A surface that mixes charges, amides and greasy side chains poses an awkward chemical problem: a binder has to cover the nonpolar parts without stranding the polar ones away from water. The surface here belonged to Hfq, an RNA chaperone from Paenibacillus, and the binder was an antibody Fv. Nothing was made or assayed, so every structure and binding outcome below is a computed prediction.

The target sequence: MNEKNVNVQEYFLNQCRKREIPLKILLKNGVPVSGVLLYFDKFTILIQNNGKQSLLLKNIISTIIPLETIDLPIE

The starting binder: VH: EVHLVESGGGLVQPGRSLRLSCAASGFTFNRFRMHWVRQAPGKGLEWVSDITRLADYTGYADSVKGRFTVSRDNAKNSLYLQMNSLRGEDTAIYYCAKFGVFIVTSSNDDATVWGQGTTVTVSS VL: DIQMTQSPILLSASVGDRVTITCRASQSVGSLLNWYQQRTNGSPRLLIYAASNLHSGVPSRFSGSGSGTDFTLTINSLQPDDEADYYCQQLFKTSRFTFGAGTRLEIK

Residues are numbered sequentially along each chain, not by an antibody scheme. The starting design, which served as the first lead, set its heavy-chain loops against target K18 to P22, G35, L38 and Q48 to G51, while light-chain CDR-L3 met target E68.

Trial 1 combined heavy-chain R33G, R53W and N108L, and this form of the binder was predicted to grip the target less tightly. Both arginines had formed salt bridges with target E20, and all three residues had donated hydrogen bonds to the target backbone. The variant could not be placed with confidence. Losing so much polar anchoring is a plausible cause, though no single substitution could be blamed.

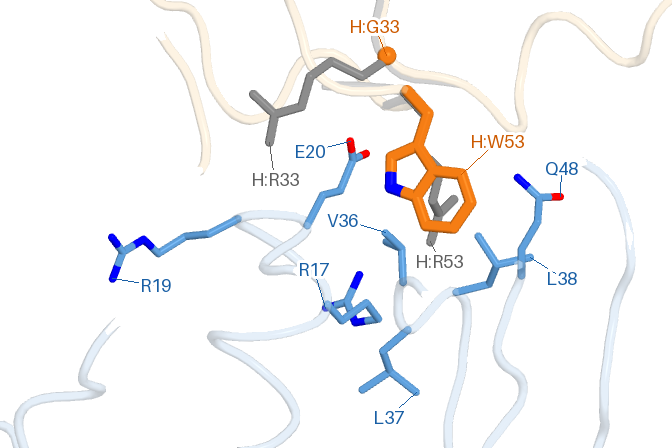
Heavy-chain R53W and R33G overlaid on the earlier pose near target R19, E20 and L38, with old side chains gray, new ones orange and target residues blue. Each close-up shows one of several predicted models, with close polar atoms joined by dashes; some don't hold up in repeat predictions, and the text doesn't count them.

Trial 2 tried heavy-chain D56E in CDR-H2; binding held steady, per model. The aspartate had only grazed target K18, whereas the longer glutamate lay against it and formed a salt bridge with target R17. Heavy-chain T52 also gained contact with target R19. An exposed ion pair may barely repay the cost of shedding water, and the substitution was not kept.

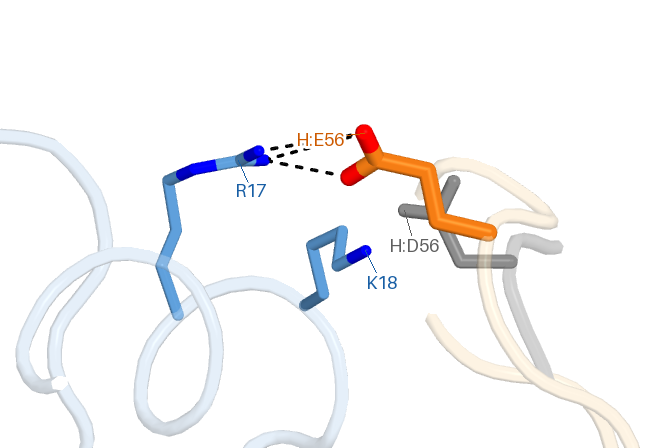
Heavy-chain D56E beside target R17 and K18.

Carrying light-chain F92I, the trial 3 binder was predicted to be no different in strength from the current lead. This CDR-L3 position exchanged a glancing contact with target L67 for one with target E68, and heavy-chain R31 settled against target Q48. Neither hydrophobic side chain seemed to engage much surface, so the phenylalanine stayed.

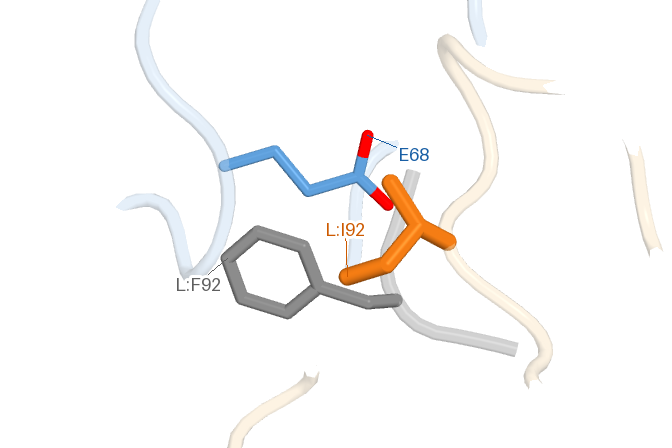
Light-chain F92I near target E68, with the old binder overlaid on the new pose.

After light-chain L32Y in trial 4, the binder was predicted to bind tighter. The CDR-L1 leucine had just brushed target L67, while the tyrosine rested firmly against it. The larger ring probably closed a gap over this nonpolar loop residue. The variant became the current lead.

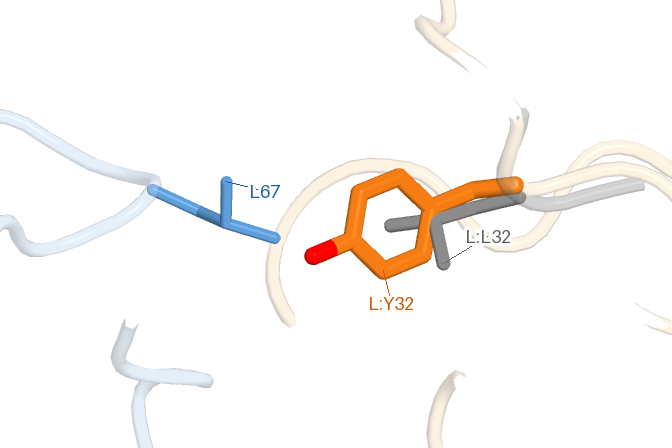
Light-chain L32Y beside target L67.

Trial 5, heavy-chain Y57F and I103Q with light-chain T94D, was flagged for a large predicted affinity loss. Heavy-chain Y57 had lain across target K18 and R19, and heavy-chain I103 had only skimmed target N49. Light-chain T94 had touched target I21 and hydrogen-bonded to target E68, where an aspartate would set acid against acid. That repulsion remained a guess, since three residues changed and no reliable pose emerged.

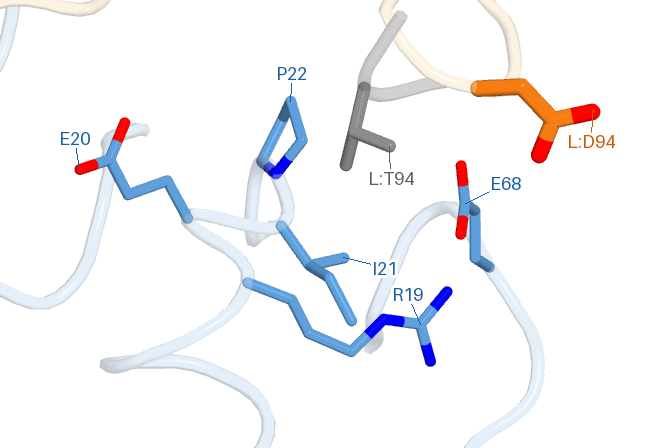
Light-chain T94D overlaid on the earlier pose near target I21, P22 and E68.

In trial 6, heavy-chain R31T, R53V and Y57D probably left the binder holding the target far less tightly, by the model's estimate. Heavy-chain R31 had contacted target Q48, and heavy-chain R53 had spanned target E20 and L38, a reach valine cannot match. The ring over target K18 and R19 went as well. The pose was too uncertain to read, but shortening all three side chains may have removed too much contact.

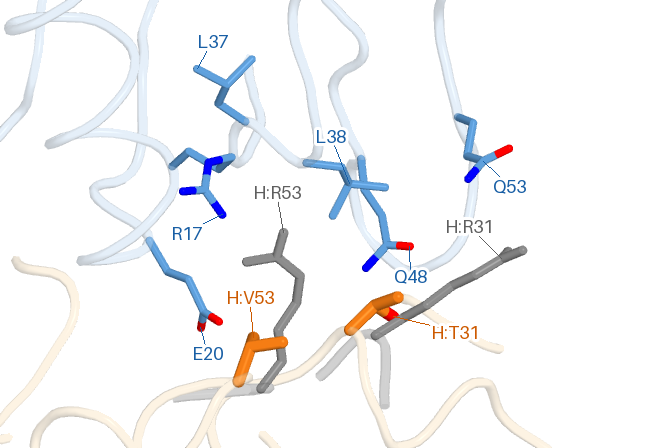
Heavy-chain R53V and R31T overlaid on the earlier pose near target E20, L38 and Q48.

The trial 7 form, with heavy-chain Y57R and light-chain T94I, was predicted to grip far less tightly. Arginine would bring positive charge to target K18 and R19, and isoleucine lacks the hydroxyl that threonine could offer target E68. Either could have hurt, and the model found no convincing arrangement of the complex.

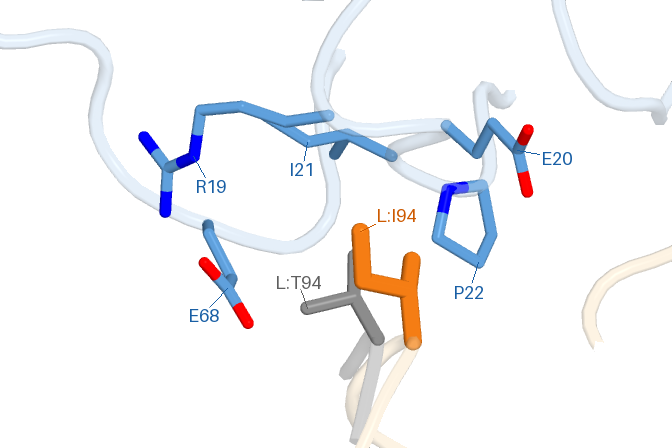
Light-chain T94I overlaid on the earlier pose near target I21, P22 and E68.

Trial 8 tried heavy-chain R31Q and R33Q with light-chain K93F; binding dropped steeply, per model. Glutamine could not reproduce the salt bridge from heavy-chain R33 to target E20. Heavy-chain R31 had lain against target Q48, and light-chain K93 had sat loosely by target L67 and E68. Removing three positive charges may have weakened attraction to the target's glutamates, but there was no dependable pose to confirm it.

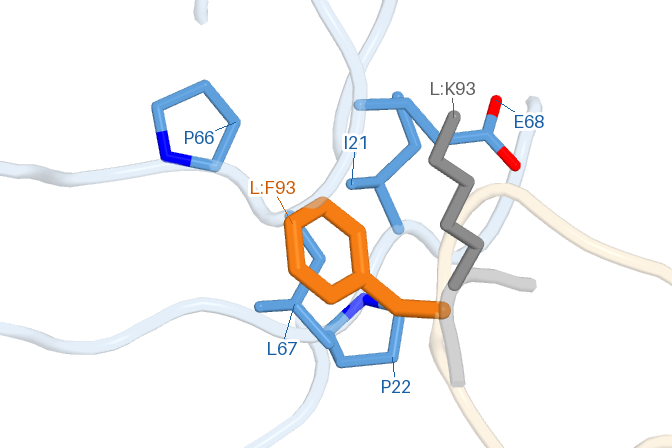
Light-chain K93F overlaid on the earlier pose near target L67 and E68.

Carrying heavy-chain Y57H, I103V and D109E, the trial 9 binder was expected to be much weaker than the current lead. The two CDR-H3 substitutions were conservative and affected residues that only grazed target N49 and N50. Suspicion therefore fell on the smaller, more polar ring facing target K18 and R19, although it was not tested alone and the variant's placement was unreliable.

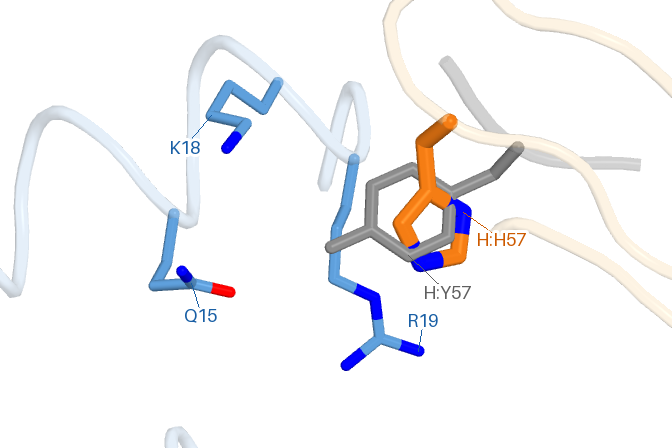
Heavy-chain Y57H beside target Q15, K18 and R19.

After heavy-chain D109P and light-chain G30E in trial 10, the modelled binder likely bound tighter. The aspartate had skimmed target N50, and the proline stayed similarly loose beside target N50 and K52, perhaps stiffening CDR-H3. The CDR-L1 glycine had made no lasting contact, whereas the glutamate formed a salt bridge with target K24. Their contributions could not be separated, and both passed into the current lead.

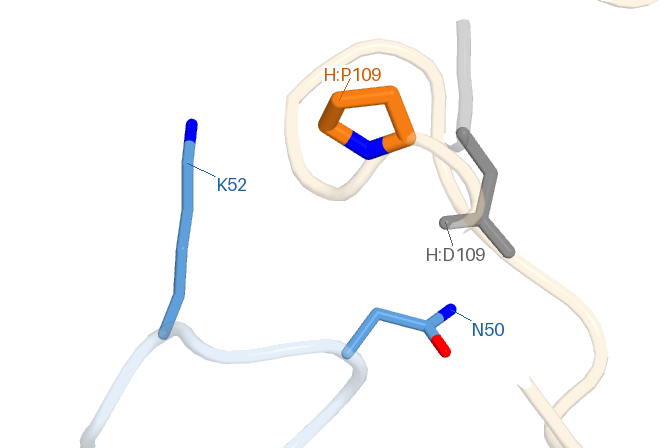
Heavy-chain D109P near target N50 and K52.

Trial 11, heavy-chain R31L, was flagged for a predicted affinity gain. This CDR-H1 position kept its main-chain hydrogen bond to target Q48, which needs no particular side chain, and the leucine added contact with target L38. Pairing two leucines apparently outweighed the accompanying loss of the salt bridge between heavy-chain R53 and target E20. The substitution joined the current lead.

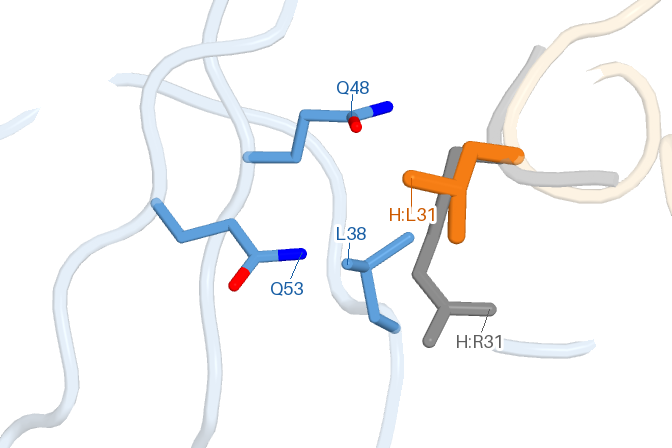
Heavy-chain R31L near target L38, Q48 and Q53.

In trial 12, heavy-chain V101G and F102W probably left the binder holding less tightly, according to the model. Tryptophan kept the phenylalanine's contacts with target P22 and G35 and extended to target V36. However, glycine lost the valine's backbone hydrogen bond to target N50, and heavy-chain N108 lost its bond to target N49. A floppier CDR-H3 or an oversized ring could each explain the disruption, and neither was kept.

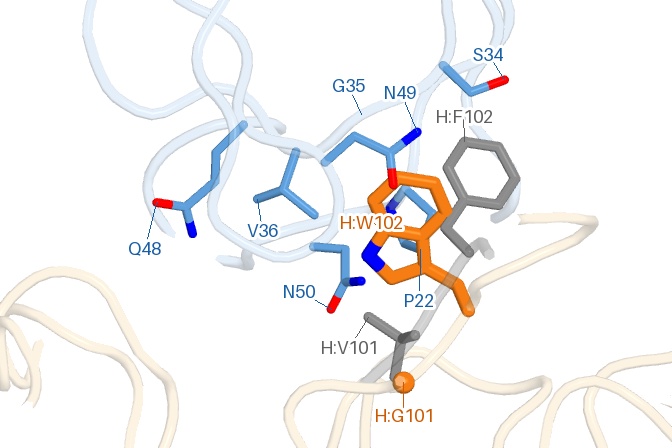
Heavy-chain F102W and V101G near target P22, G35, V36 and N50.

The heavy-chain Y57E form in trial 13 was predicted to grip far less tightly. Glutamate might seem a natural partner for target K18 and R19, yet this lone substitution left no credible pose. The tyrosine had probably supplied a broad face for the long hydrocarbon stems and charged tips of those side chains, which an opposite charge could not replace.

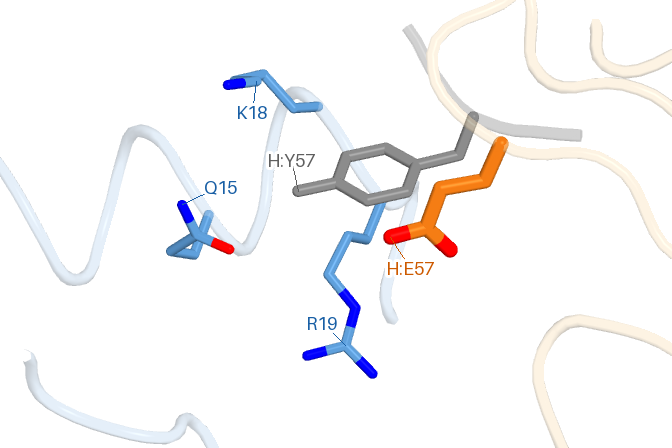
Heavy-chain Y57E beside target Q15, K18 and R19.

Trial 14 tried heavy-chain Y57E and V101P with light-chain T94V; binding fell sharply, per model. In a shifted pose, the glutamate touched target R19 but not K18. Proline rested against target N50 without the earlier hydrogen bond, and valine met target I21 and E68 with only a backbone bond to the latter. Heavy-chain F32 left target Q48, and light-chain K93 left target E68. Since Y57E was already costly alone, this said little about its companions.

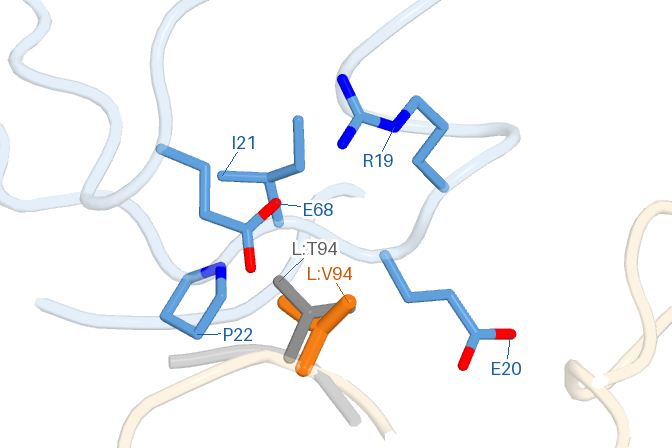
Light-chain T94V near target I21, P22 and E68.

Carrying light-chain H55M, the trial 15 binder was predicted to be much weaker than the current lead. Neither residue at this CDR-L2 position made sustained contact with the target. Elsewhere, heavy-chain T52 gained contact with target R19 and heavy-chain N108 lost its bond to target N49. These small changes did not explain so large a drop; an indirect effect on loop support was possible.

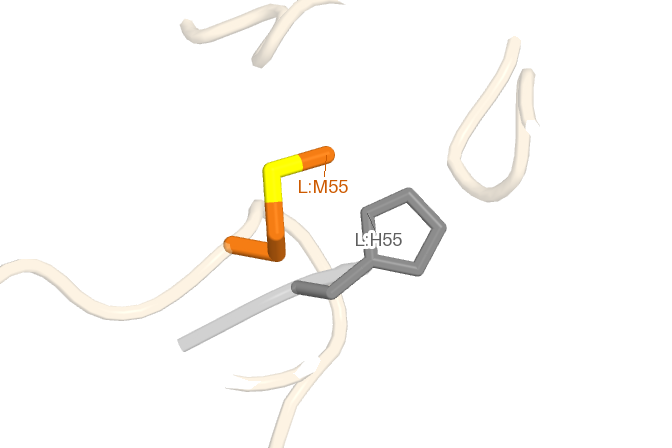
Light-chain H55M, with the old binder overlaid on the new pose and no target residue close enough to draw.

After heavy-chain G100N, V104E and A111G in trial 16, the binder was expected to bind tighter. Asparagine lay against target N50, which glycine had only grazed, and glutamate hydrogen-bonded to target N49, which valine had only brushed. The new glycine loosened the alanine's contact with target N50, perhaps making room.

Around them, heavy-chain K98 gained a hydrogen bond to target N50, heavy-chain F32 moved from target Q48 to N50, and heavy-chain V101 met target P22. Heavy-chain N108 lost its bond to target N49, while heavy-chain R53 no longer sat near the like charge of target R17. A better polar fit around the two target asparagines plausibly explained the gain, and all three substitutions entered the current lead together.

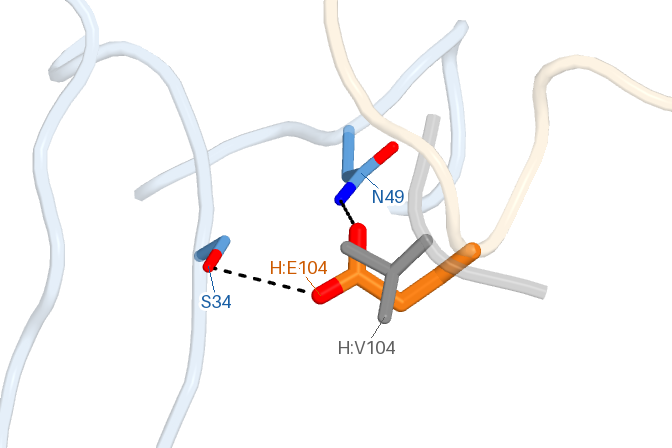
Heavy-chain V104E beside target S34 and N49.

Trial 17, heavy-chain D56E, Y57E and N108D, was flagged for a large predicted affinity loss. Position 56 gave up its contact with target K18 and approached the like charge of target E20, while position 57 lost both target K18 and R19. Position 108, formerly loose beside target N50 and K52, formed a salt bridge with target K24, which did not rescue the variant. Given trials 2 and 13, removing the tyrosine was the likeliest cause.

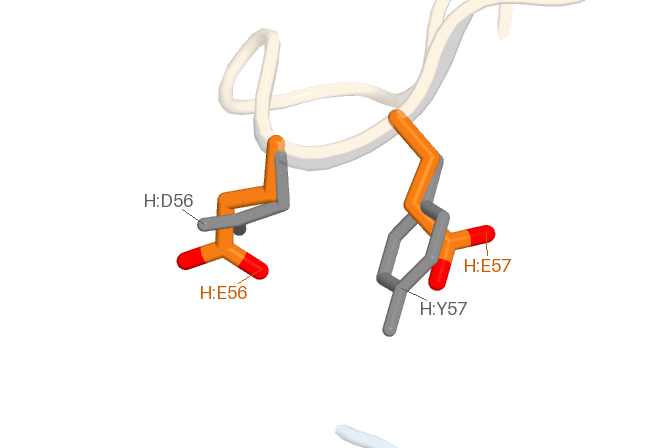
Heavy-chain Y57E and D56E, with the old binder overlaid on the new pose and no target residue close enough to draw.

The best design was therefore the lead from trial 16, with a confidently modelled interface and far stronger predicted binding than the start. It carried heavy-chain R31L, G100N, V104E, D109P and A111G, with light-chain G30E and L32Y.

Its sequence: VH: EVHLVESGGGLVQPGRSLRLSCAASGFTFNLFRMHWVRQAPGKGLEWVSDITRLADYTGYADSVKGRFTVSRDNAKNSLYLQMNSLRGEDTAIYYCAKFNVFIETSSNPDGTVWGQGTTVTVSS VL: DIQMTQSPILLSASVGDRVTITCRASQSVESYLNWYQQRTNGSPRLLIYAASNLHSGVPSRFSGSGSGTDFTLTINSLQPDDEADYYCQQLFKTSRFTFGAGTRLEIK

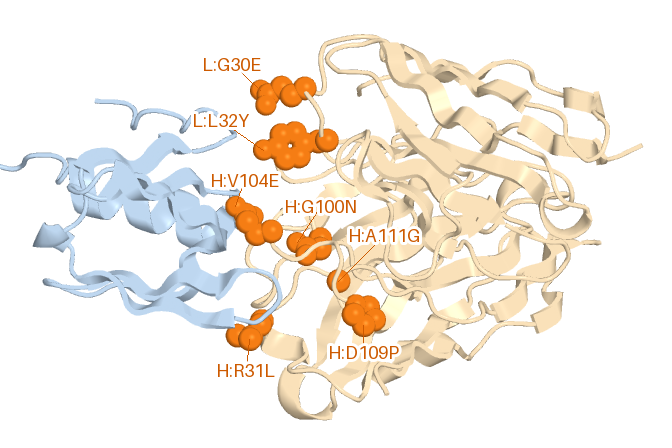
The whole final complex, with the target pale blue, the binder pale orange and side chains that differ from the start as orange spheres.

The predictions favored nonpolar cover for the target's leucines: leucine at heavy-chain 31 for target L38, and tyrosine at light-chain 32 for target L67. They also favored tyrosine at heavy-chain 57 across target K18 and R19. Every variant replacing it fared far worse, although only glutamate was tested alone. Heavy-chain F102 supplied further cover over target P22 and S34 to V36.

Among polar contacts, the favored design kept heavy-chain R33 and R53 around target E20, and light-chain T94 hydrogen-bonded to target E68, though these positions were only ever changed in combinations. It surrounded target N49 and N50 with donors and acceptors from heavy-chain K98, N100, E104, T105 and D110.

The predictions argued against trading the heavy-chain Y57 ring for a charge, stripping several polar anchors at once, or assuming that a residue outside the interface, such as light-chain H55, was free to change. Added salt bridges were an unreliable guide, and even the one from light-chain E30 to target K24 was absent from the final interface. Close side-chain fit was the better guide to predicted binding.